Substitutions in a Minibinder Against a Paramecium Tetratricopeptide Repeat Protein

The target was a tetratricopeptide repeat protein from Paramecium, possibly a single domain of it.

Target sequence: MIGKYNDAIIWADKALTRNSKHVNLLYSKADSLKMLGNYNDAIMWADKALMIDQKHVNSLFTKGDSLRMLRQYHEALKLLEQALNFDPNNVFSLYTKGACLQQLSNYSEAIVYYNKAILINPNFQLSKYQKTECEKQLNKKWWWQK

Starting minibinder sequence: MTLEERREEKKREFKEYQERFGMSEEADAFLQLYDQADDPEIKEIFEDFFEIFKALLEKHPDDPEYVKAFIDRILKFVEEVQ

The predicted pose of the binder on its target:
């Protein structure tokens, strides 16, 4: 009985290891395509990874960021929210959600997510820069109202 | 040309190209993973990476360390067990 349980555990570990390597390979291809600017292909390969592991945060982020680069901001937000549901402290997903909101002119809300990214990584200069740009837009609105 | 001959030619070209940018160790590690892959679909994905890494080096000719760091990250993700 104990020997049979050990064999099943070893077999299950091998299967989990194979699936993880497969998901990571598919994700890595999606991320590479995103880096090349091939956003539609990046989405296709991120979806292949998500078919194996629907909770794979890096693939959710890669799909969401690729959608943002295609200017599909509402669709990107849906994926980034899923990524943040599974990893609420994912700095890149927080930043990218802020960037989507900024492009939708939701400056106050974008600042909330940029601040969350800065809280987790205080050296995140891009988030600090974009937060300042959002603040400038809010200050322009205040002036025009007067 | 047989499938195996085509694969060996792709591996040699990949290795030679990465060597031009000082990435011989990274190329060797990547090729070990390629050789270990039994699934033809997975081997094809690795072969697609040969072209992707070449394209990244062409896009960033003055920053090969960026591409080296990217290859190293992929190696870690593929080898790690979670």
């Amino acid at each position: 009985m104990i020997g049979k349980y050990n064999d099943a555990i070893i077999w299950a570990d091998k299967a989990l290891t194979r699936n993880s390597k497969h998901v990571n390979l598919l994700y890595s291809k999606a991320d590479s395509l995103k880096m090349l600017g091939n956003y539609n292909d990046a989405i296709m390969w991120a979806d292949k990874a998500l078919m194996i592991d629907q909770k794979h945060v890096n693939s959710l982020f890669t799909k969401g960021d690729s959608l943002r680069m295609l200017r599909q901001y509402h669709e990107a937000l849906k994926l980034l929210e899923q990524a943040l549901n599974f990893d609420p402290n994912n700095v890149f997903s927080l930043y990218t959600k802020g960037a989507c909101l900024q492009q939708l002119s939701n400056y106050s809300e974008a600042i909330v997510y940029y601040n969350k990214a800065i809280l987790i990584n205080p050296n995140f200069q891009l988030s600090k820069y974009q937060k300042t740009e959002c603040e400038k837009q809010l200050n322009k609105k205040w002036w025009w109202q007067k | 040309m047989t499938l195996e001959e085509r694969r060996e030619e792709k591996k040699r070209e990949f290795k030679e190209y990465q060597e031009r940018f000082g990435m011989s160790e990274e190329a060797d590690a990547f090729l070990q993973l390629y050789d270990q892959a039994d699934d033809p679909e997975i081997k094809e994905i690795f072969e697609d990476f040969f072209e992707i890494f070449k394209a990244l080096l062409e896009k960033h000719p003055d920053d090969p360390e960026y591409v080296k760091a990217f290859i190293d990250r992929i190696l870690k993700f593929v080898e790690e067990v979670q």

All structures and changes in binding described here were predicted by computation, and none was checked by experiment.

Design 1. The starting binder received tyrosine in place of Ala55 in helix 3, along with phenylalanine in place of Tyr66 and tyrosine in place of Phe77 in helix 4. The original residues had no assignable contacts, because the starting binder could not be placed reliably on the target. Predicted affinity was lower, and the substitutions were dropped. The placement remained uncertain, so contacts offered no explanation.

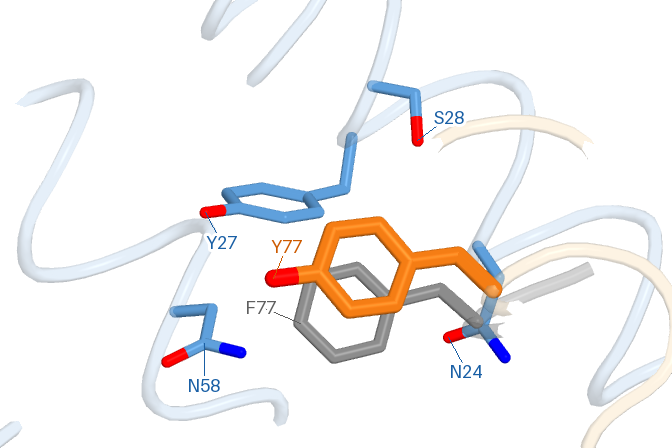
Tyrosine in place of binder Phe77, with the old side chain in gray, the new one in orange and target Asn24, Tyr27, Ser28 and Asn58 in blue. Each close-up shows one of several predicted models, with close polar atoms joined by dashes; the discussion ignores those that don't recur across predictions.

Design 2. Threonine was put in place of Ile52, a helix 3 residue with no known partners in the starting binder. This lowered predicted affinity and was not kept. No dependable binding mode emerged. Threonine keeps the branching of isoleucine but is smaller and carries a hydroxyl, so the loss of nonpolar surface may have mattered.

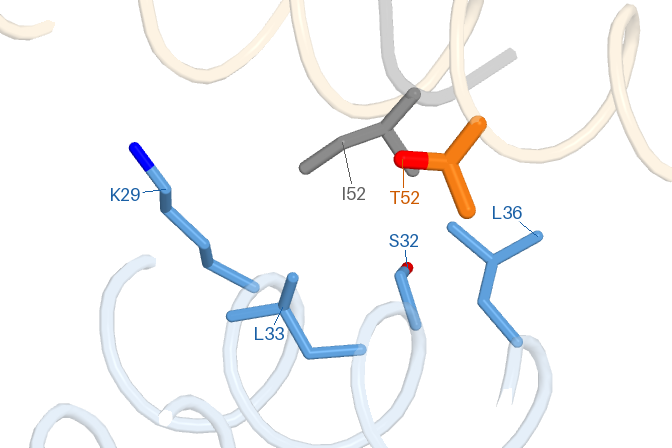
Threonine in place of binder Ile52, with target Lys29, Ser32, Leu33 and Leu36.

Design 3. The same position in the starting binder was tried with serine in place of Ile52. Predicted affinity was again lower, and isoleucine stayed. Although this complex was also too uncertain to interpret, the two results together suggested that position 52 preferred a sizeable hydrophobic side chain to a small polar one.

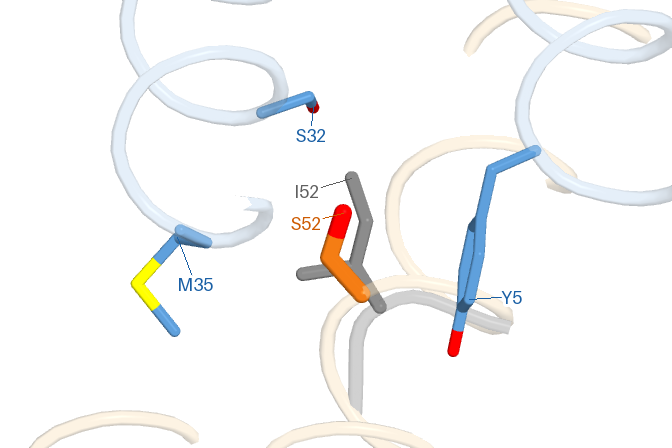
Serine in place of binder Ile52, with the old binder overlaid on the new pose and target Tyr5, Ser32 and Met35 drawn.

Design 4. In helix 4, threonine was introduced in place of Ile74, whose contacts were likewise undefined. Predicted affinity was essentially unchanged, and the starting binder remained the best design so far. With neither version settled on the target, the result said little about what this position needed.

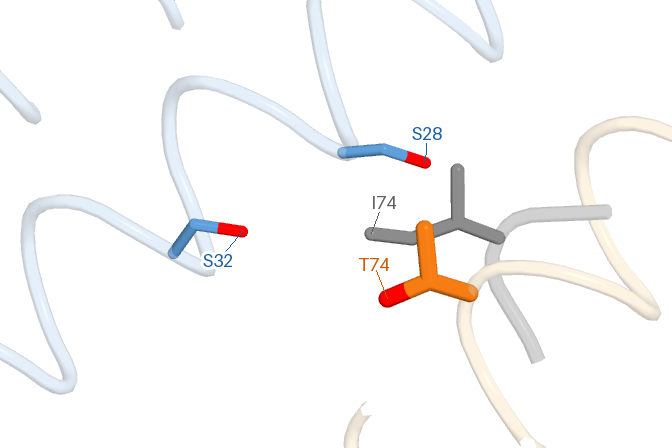
Threonine in place of binder Ile74, with target Ser28 and Ser32.

Design 5. Leucine was put in place of Phe49, another helix 3 residue without established contacts. Predicted affinity was far higher, and this became the best design so far. The binder now took up a well-defined position, with Leu49 resting against target Lys29. The hydrocarbon stem of a lysine makes a good partner for an aliphatic side chain. The larger, rigid phenyl ring had perhaps kept the binder's helices from seating closely on the target.

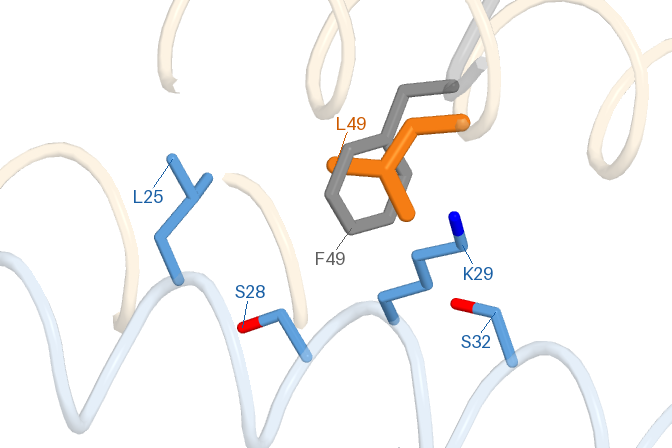
Leucine in place of binder Phe49, with target Leu25, Ser28, Lys29 and Ser32.

Design 6. The Leu49 binder received tyrosine in place of Ala55, leucine in place of Ile74 and isoleucine in place of Phe77. The outgoing residues had touched target Leu36, Ser28 and Tyr27, respectively. The combination gave far lower predicted affinity and was discarded. The binder no longer had a reliable position. Tyrosine may have been too bulky beside target Leu36, but the reshaped side chains in helix 4 could equally have been responsible.

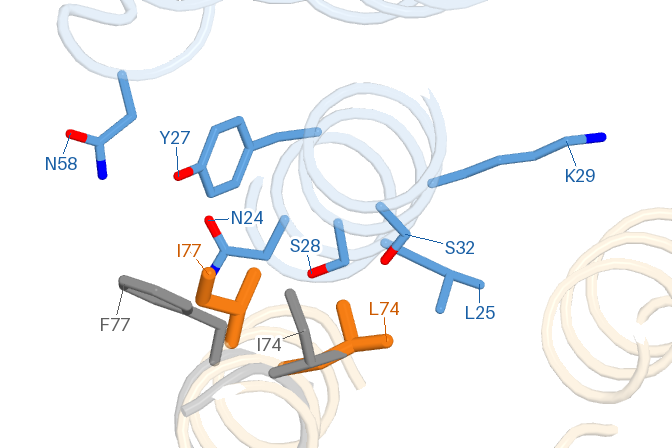
Isoleucine in place of binder Phe77 and leucine in place of Ile74, overlaid on the earlier design's pose, with target residues including Asn24, Tyr27 and Ser28.

Design 7. Leucine was tried in place of Glu41, which lay in helix 3 and only grazed target His22. Predicted affinity was far lower, so glutamate was retained. The defined binding mode disappeared, a larger effect than so faint a contact could explain. Glutamate may have helped by stabilizing the start of its helix, or by keeping the rim of the interface polar and negatively charged.

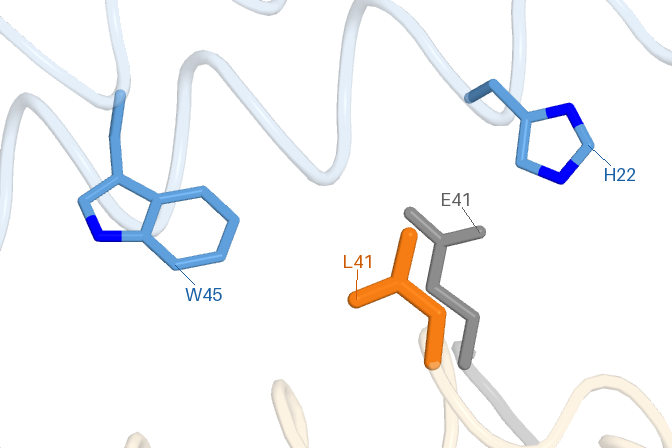
Leucine in place of binder Glu41, with target His22 and Trp45.

Design 8. Three charged binder residues were exchanged, with serine in place of Asp39, glutamate in place of Asp48 and arginine in place of Lys59. Asp39, in a loop, had formed a salt bridge with target Arg18. In helix 3, Asp48 had lain against target Lys29 and paired with its charge, while Lys59 had hydrogen-bonded to the backbone of target Leu36. The result was a far lower predicted affinity, and none of the three was kept. The complex became too uncertain for contacts to be assigned. Serine removed a charge, whereas the other two substitutions kept theirs but changed its reach, and any of these could have upset the polar pairings.

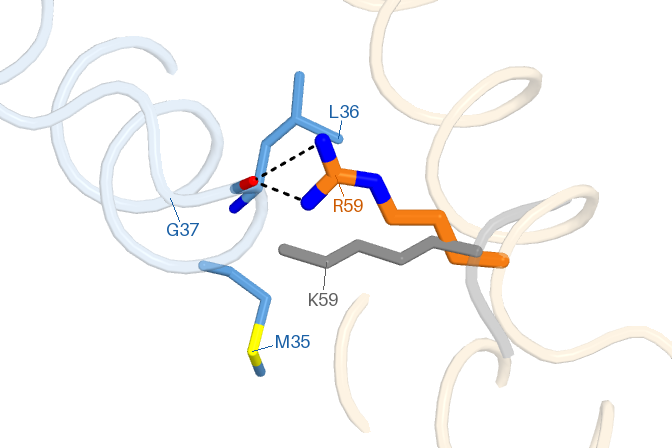
Arginine in place of binder Lys59, with target Met35, Leu36 and Gly37.

Design 9. Histidine was put in place of Phe70, whose ring projected from helix 4 onto target Asp31, Ser32 and Met35. Predicted affinity was higher, making this the best design so far. His70 kept all three contacts and added a hydrogen bond to target Ser32. The gain probably arose because imidazole offered both a flat face for packing and nitrogen atoms suited to this partly polar patch.

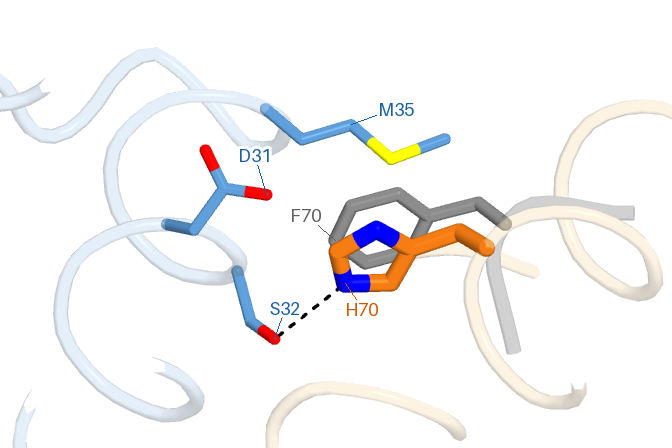
Histidine in place of binder Phe70, with target Asp31, Ser32 and Met35.

Design 10. Isoleucine was introduced in place of Leu75, a helix 4 residue that made no persistent contact with the target. The design had higher predicted affinity and was carried forward. Ile75 also stayed clear of the target, but the interface shifted around it. Binder Phe77 gained packing against target Asn24, while binder Ile42, Leu49 and Val81 lost contact with target Leu25, Ser28 and Ser20, respectively. These changes did not readily explain the gain, which may have come indirectly from packing within the binder.

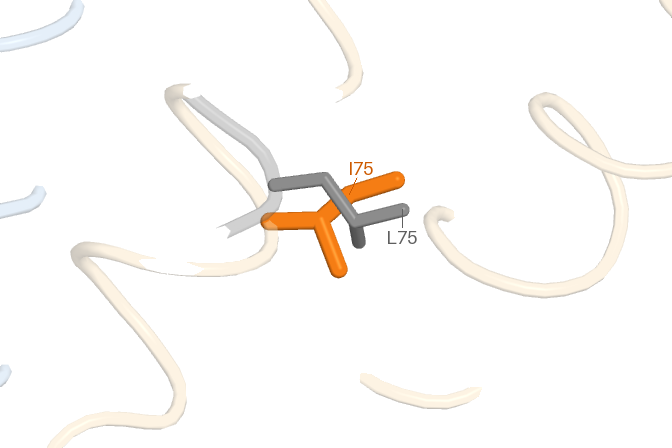
Isoleucine in place of binder Leu75, with no target residue near enough to be drawn.

Design 11. This design had glutamate in place of Lys59, tryptophan in place of Phe77 and threonine in place of Val81. Lys59 had touched target Leu36 and hydrogen-bonded to its backbone. Phe77 had packed against target Asn24 and Tyr27, with a backbone hydrogen bond to Asn24, and Val81 had met target Thr17. Predicted affinity was far lower, and the set was rejected. Glu59 lost its hydrogen bond and scarcely reached Leu36, Trp77 kept the packing but not the hydrogen bond, and Thr81 only brushed Thr17 and Ser20. Elsewhere, binder Tyr66 gained hydrogen bonds to target Asp31 and binder Leu56 met target Ser32, but the bond from His70 to Ser32 disappeared, as did some packing by binder Ile42 and Ile45. The charge reversal was a plausible contributor, since a carboxylate cannot donate a hydrogen bond to a backbone carbonyl, but it was not tested alone.

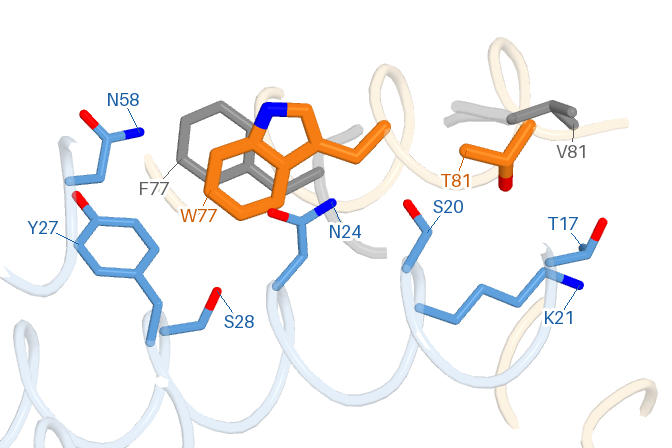
Tryptophan in place of binder Phe77 and threonine in place of Val81, with target residues including Thr17, Ser20, Asn24 and Tyr27.

Design 12. The best design so far received leucine in place of Ile45, leucine in place of Phe77 and serine in place of Val81. Ile45, in helix 3, had touched target Leu25, Leu26, Lys29 and Trp45. Phe77 had engaged target Asn24 and Tyr27, and Val81 target Thr17. Together the substitutions gave higher predicted affinity, and all were kept. Leu45 retained only the two target leucines and Leu77 only Tyr27, while Ser81 lay against target Ser20 and Lys21 and hydrogen-bonded to Asn24. Binder Ile42 gained packing against target Lys21 and Leu25, and Leu49 regained target Ser28. Smaller side chains on helix 4 may have let the binder settle more snugly, though the credit belonged to the set as a whole.

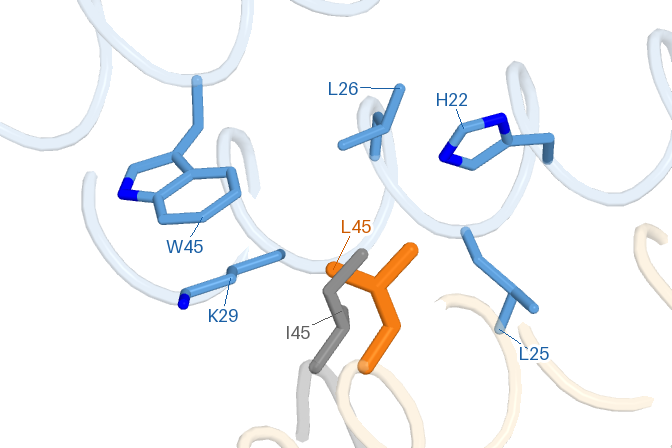
Leucine in place of binder Ile45, with target His22, Leu25, Leu26, Lys29 and Trp45.

Design 13. Leucine was put in place of both Ile42 and His70, and phenylalanine in place of Leu77. Ile42 had packed against target Arg18, Lys21 and Leu25. His70 had covered target Asp31, Ser32 and Met35 and hydrogen-bonded to Ser32, and Leu77 had touched target Tyr27. Predicted affinity came out far lower, and the previous residues stayed. Leu42 traded Arg18 for target His22, Leu70 kept only Met35, and Phe77 recovered its contacts with target Asn24. Binder Lys59 also stopped packing against target Leu36. The loss of the polar ring at position 70 was a reasonable suspect, consistent with design 9, but the other substitutions could have contributed.

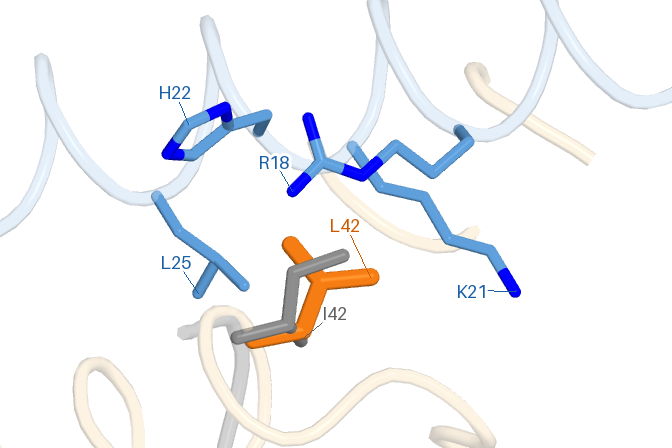
Leucine in place of binder Ile42, with target Arg18, Lys21, His22 and Leu25.

Design 14. Asparagine was tried in place of Ser81, which sat at the end of helix 4, touching target Ser20 and Lys21 and hydrogen-bonding to Asn24. Predicted affinity stayed about the same, and serine was retained. Asn81 touched Ser20 and formed its hydrogen bond there instead. This polar edge of the site apparently accepted either partner.

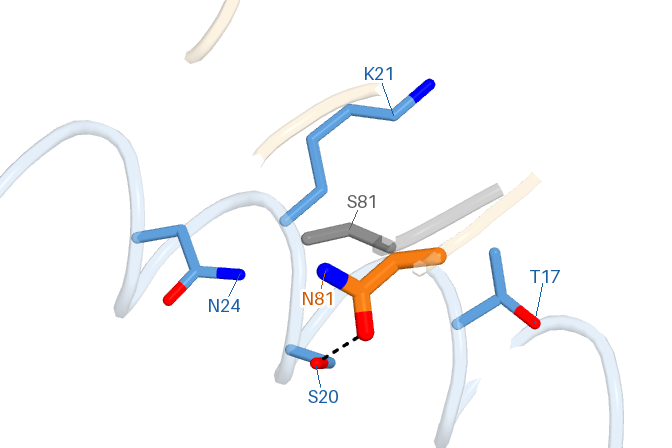
Asparagine in place of binder Ser81, with target Thr17, Ser20, Lys21 and Asn24.

Design 15. Glycine was put in place of Leu45, which had rested on target Leu25 and Leu26. With this substitution predicted affinity was lower, so it was not adopted. Gly45 made no lasting contact with the target. Removing the side chain probably uncovered the hydrophobic patch, and the flexibility of glycine may also have weakened helix 3.

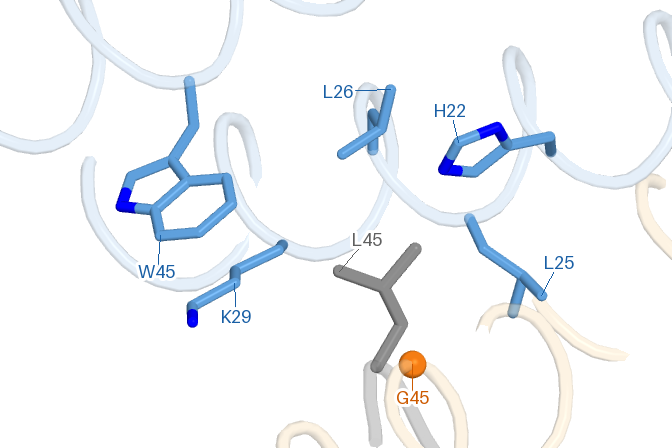
Glycine in place of binder Leu45, with target His22, Leu25, Leu26, Lys29 and Trp45.

Design 16. Lysine was introduced in place of Arg73, a helix 4 residue that formed a salt bridge with target Asp31. There was no appreciable change in predicted affinity, and arginine was kept. Lys73 formed the same salt bridge, suggesting that either long, positively charged side chain could serve.

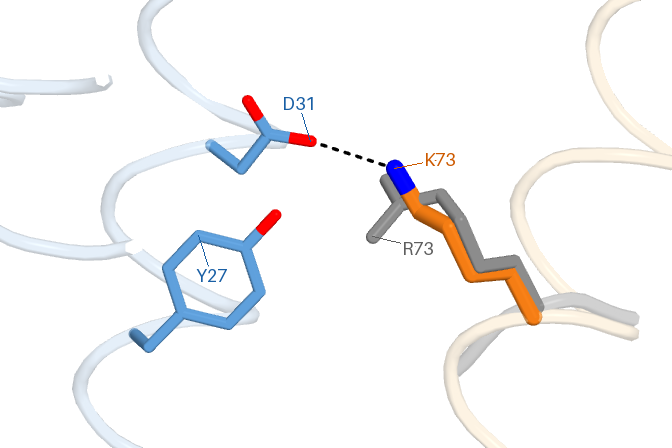
Lysine in place of binder Arg73, with target Tyr27 and Asp31.

The best design overall was design 12, with a confidently modelled interface and far higher predicted affinity than the starting binder. It carried the substitutions to Leu45, Leu49, His70, Ile75, Leu77 and Ser81.

Final sequence: MTLEERREEKKREFKEYQERFGMSEEADAFLQLYDQADDPEIKELFEDLFEIFKALLEKHPDDPEYVKAHIDRIIKLVEESQ

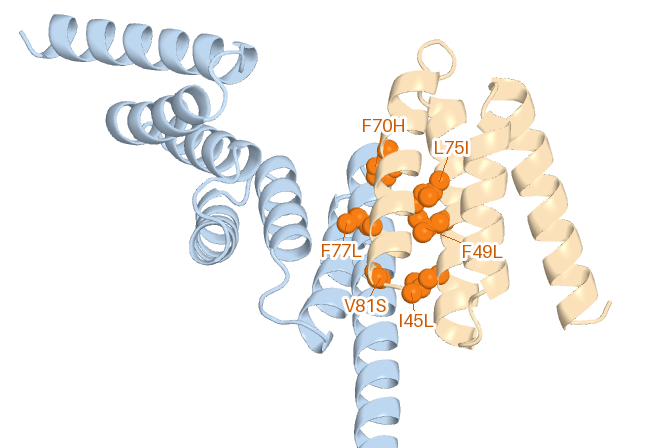
The whole final complex, with the target in pale blue, the binder in pale orange and the side chains that differ from the start as orange spheres.

The predictions favored a binder that laid helices 3 and 4 across the target's helical surface from Arg18 to Leu36, with mostly aliphatic side chains at the center. Binder Leu49, against target Ser28 and Lys29, gave the largest gain from a single substitution. Around it, binder Ile42, Leu45, Phe46 and Val78 covered target Leu25, and Ile52 met target Lys29, Ser32 and Leu33. Binder Ala55 and Leu56 lay against target Leu36, Ile74 against Ser28 and Leu77 against Tyr27.

At the margins, the predictions favored matched polar groups. These were a hydrogen-bonding ring at binder position 70 for target Ser32, arginine or lysine at 73 for target Asp31, and serine or asparagine at 81 near target Ser20 and Asn24. The favored design also kept Asp48 paired with target Lys29 and Lys59 bonded to the backbone of target Met35 and Leu36, although neither was varied alone. Binder Glu41 and Ile75 were preferred to leucine despite making little or no contact.

The predictions argued against phenylalanine at binder position 49, glycine at 45 and small polar residues at 52, the last tested only before the binding mode was defined. Tyrosine at 55, glutamate or arginine at 59 and leucine at 70 appeared only in combinations with lower predicted affinity, which made them grounds for caution without establishing their individual effects.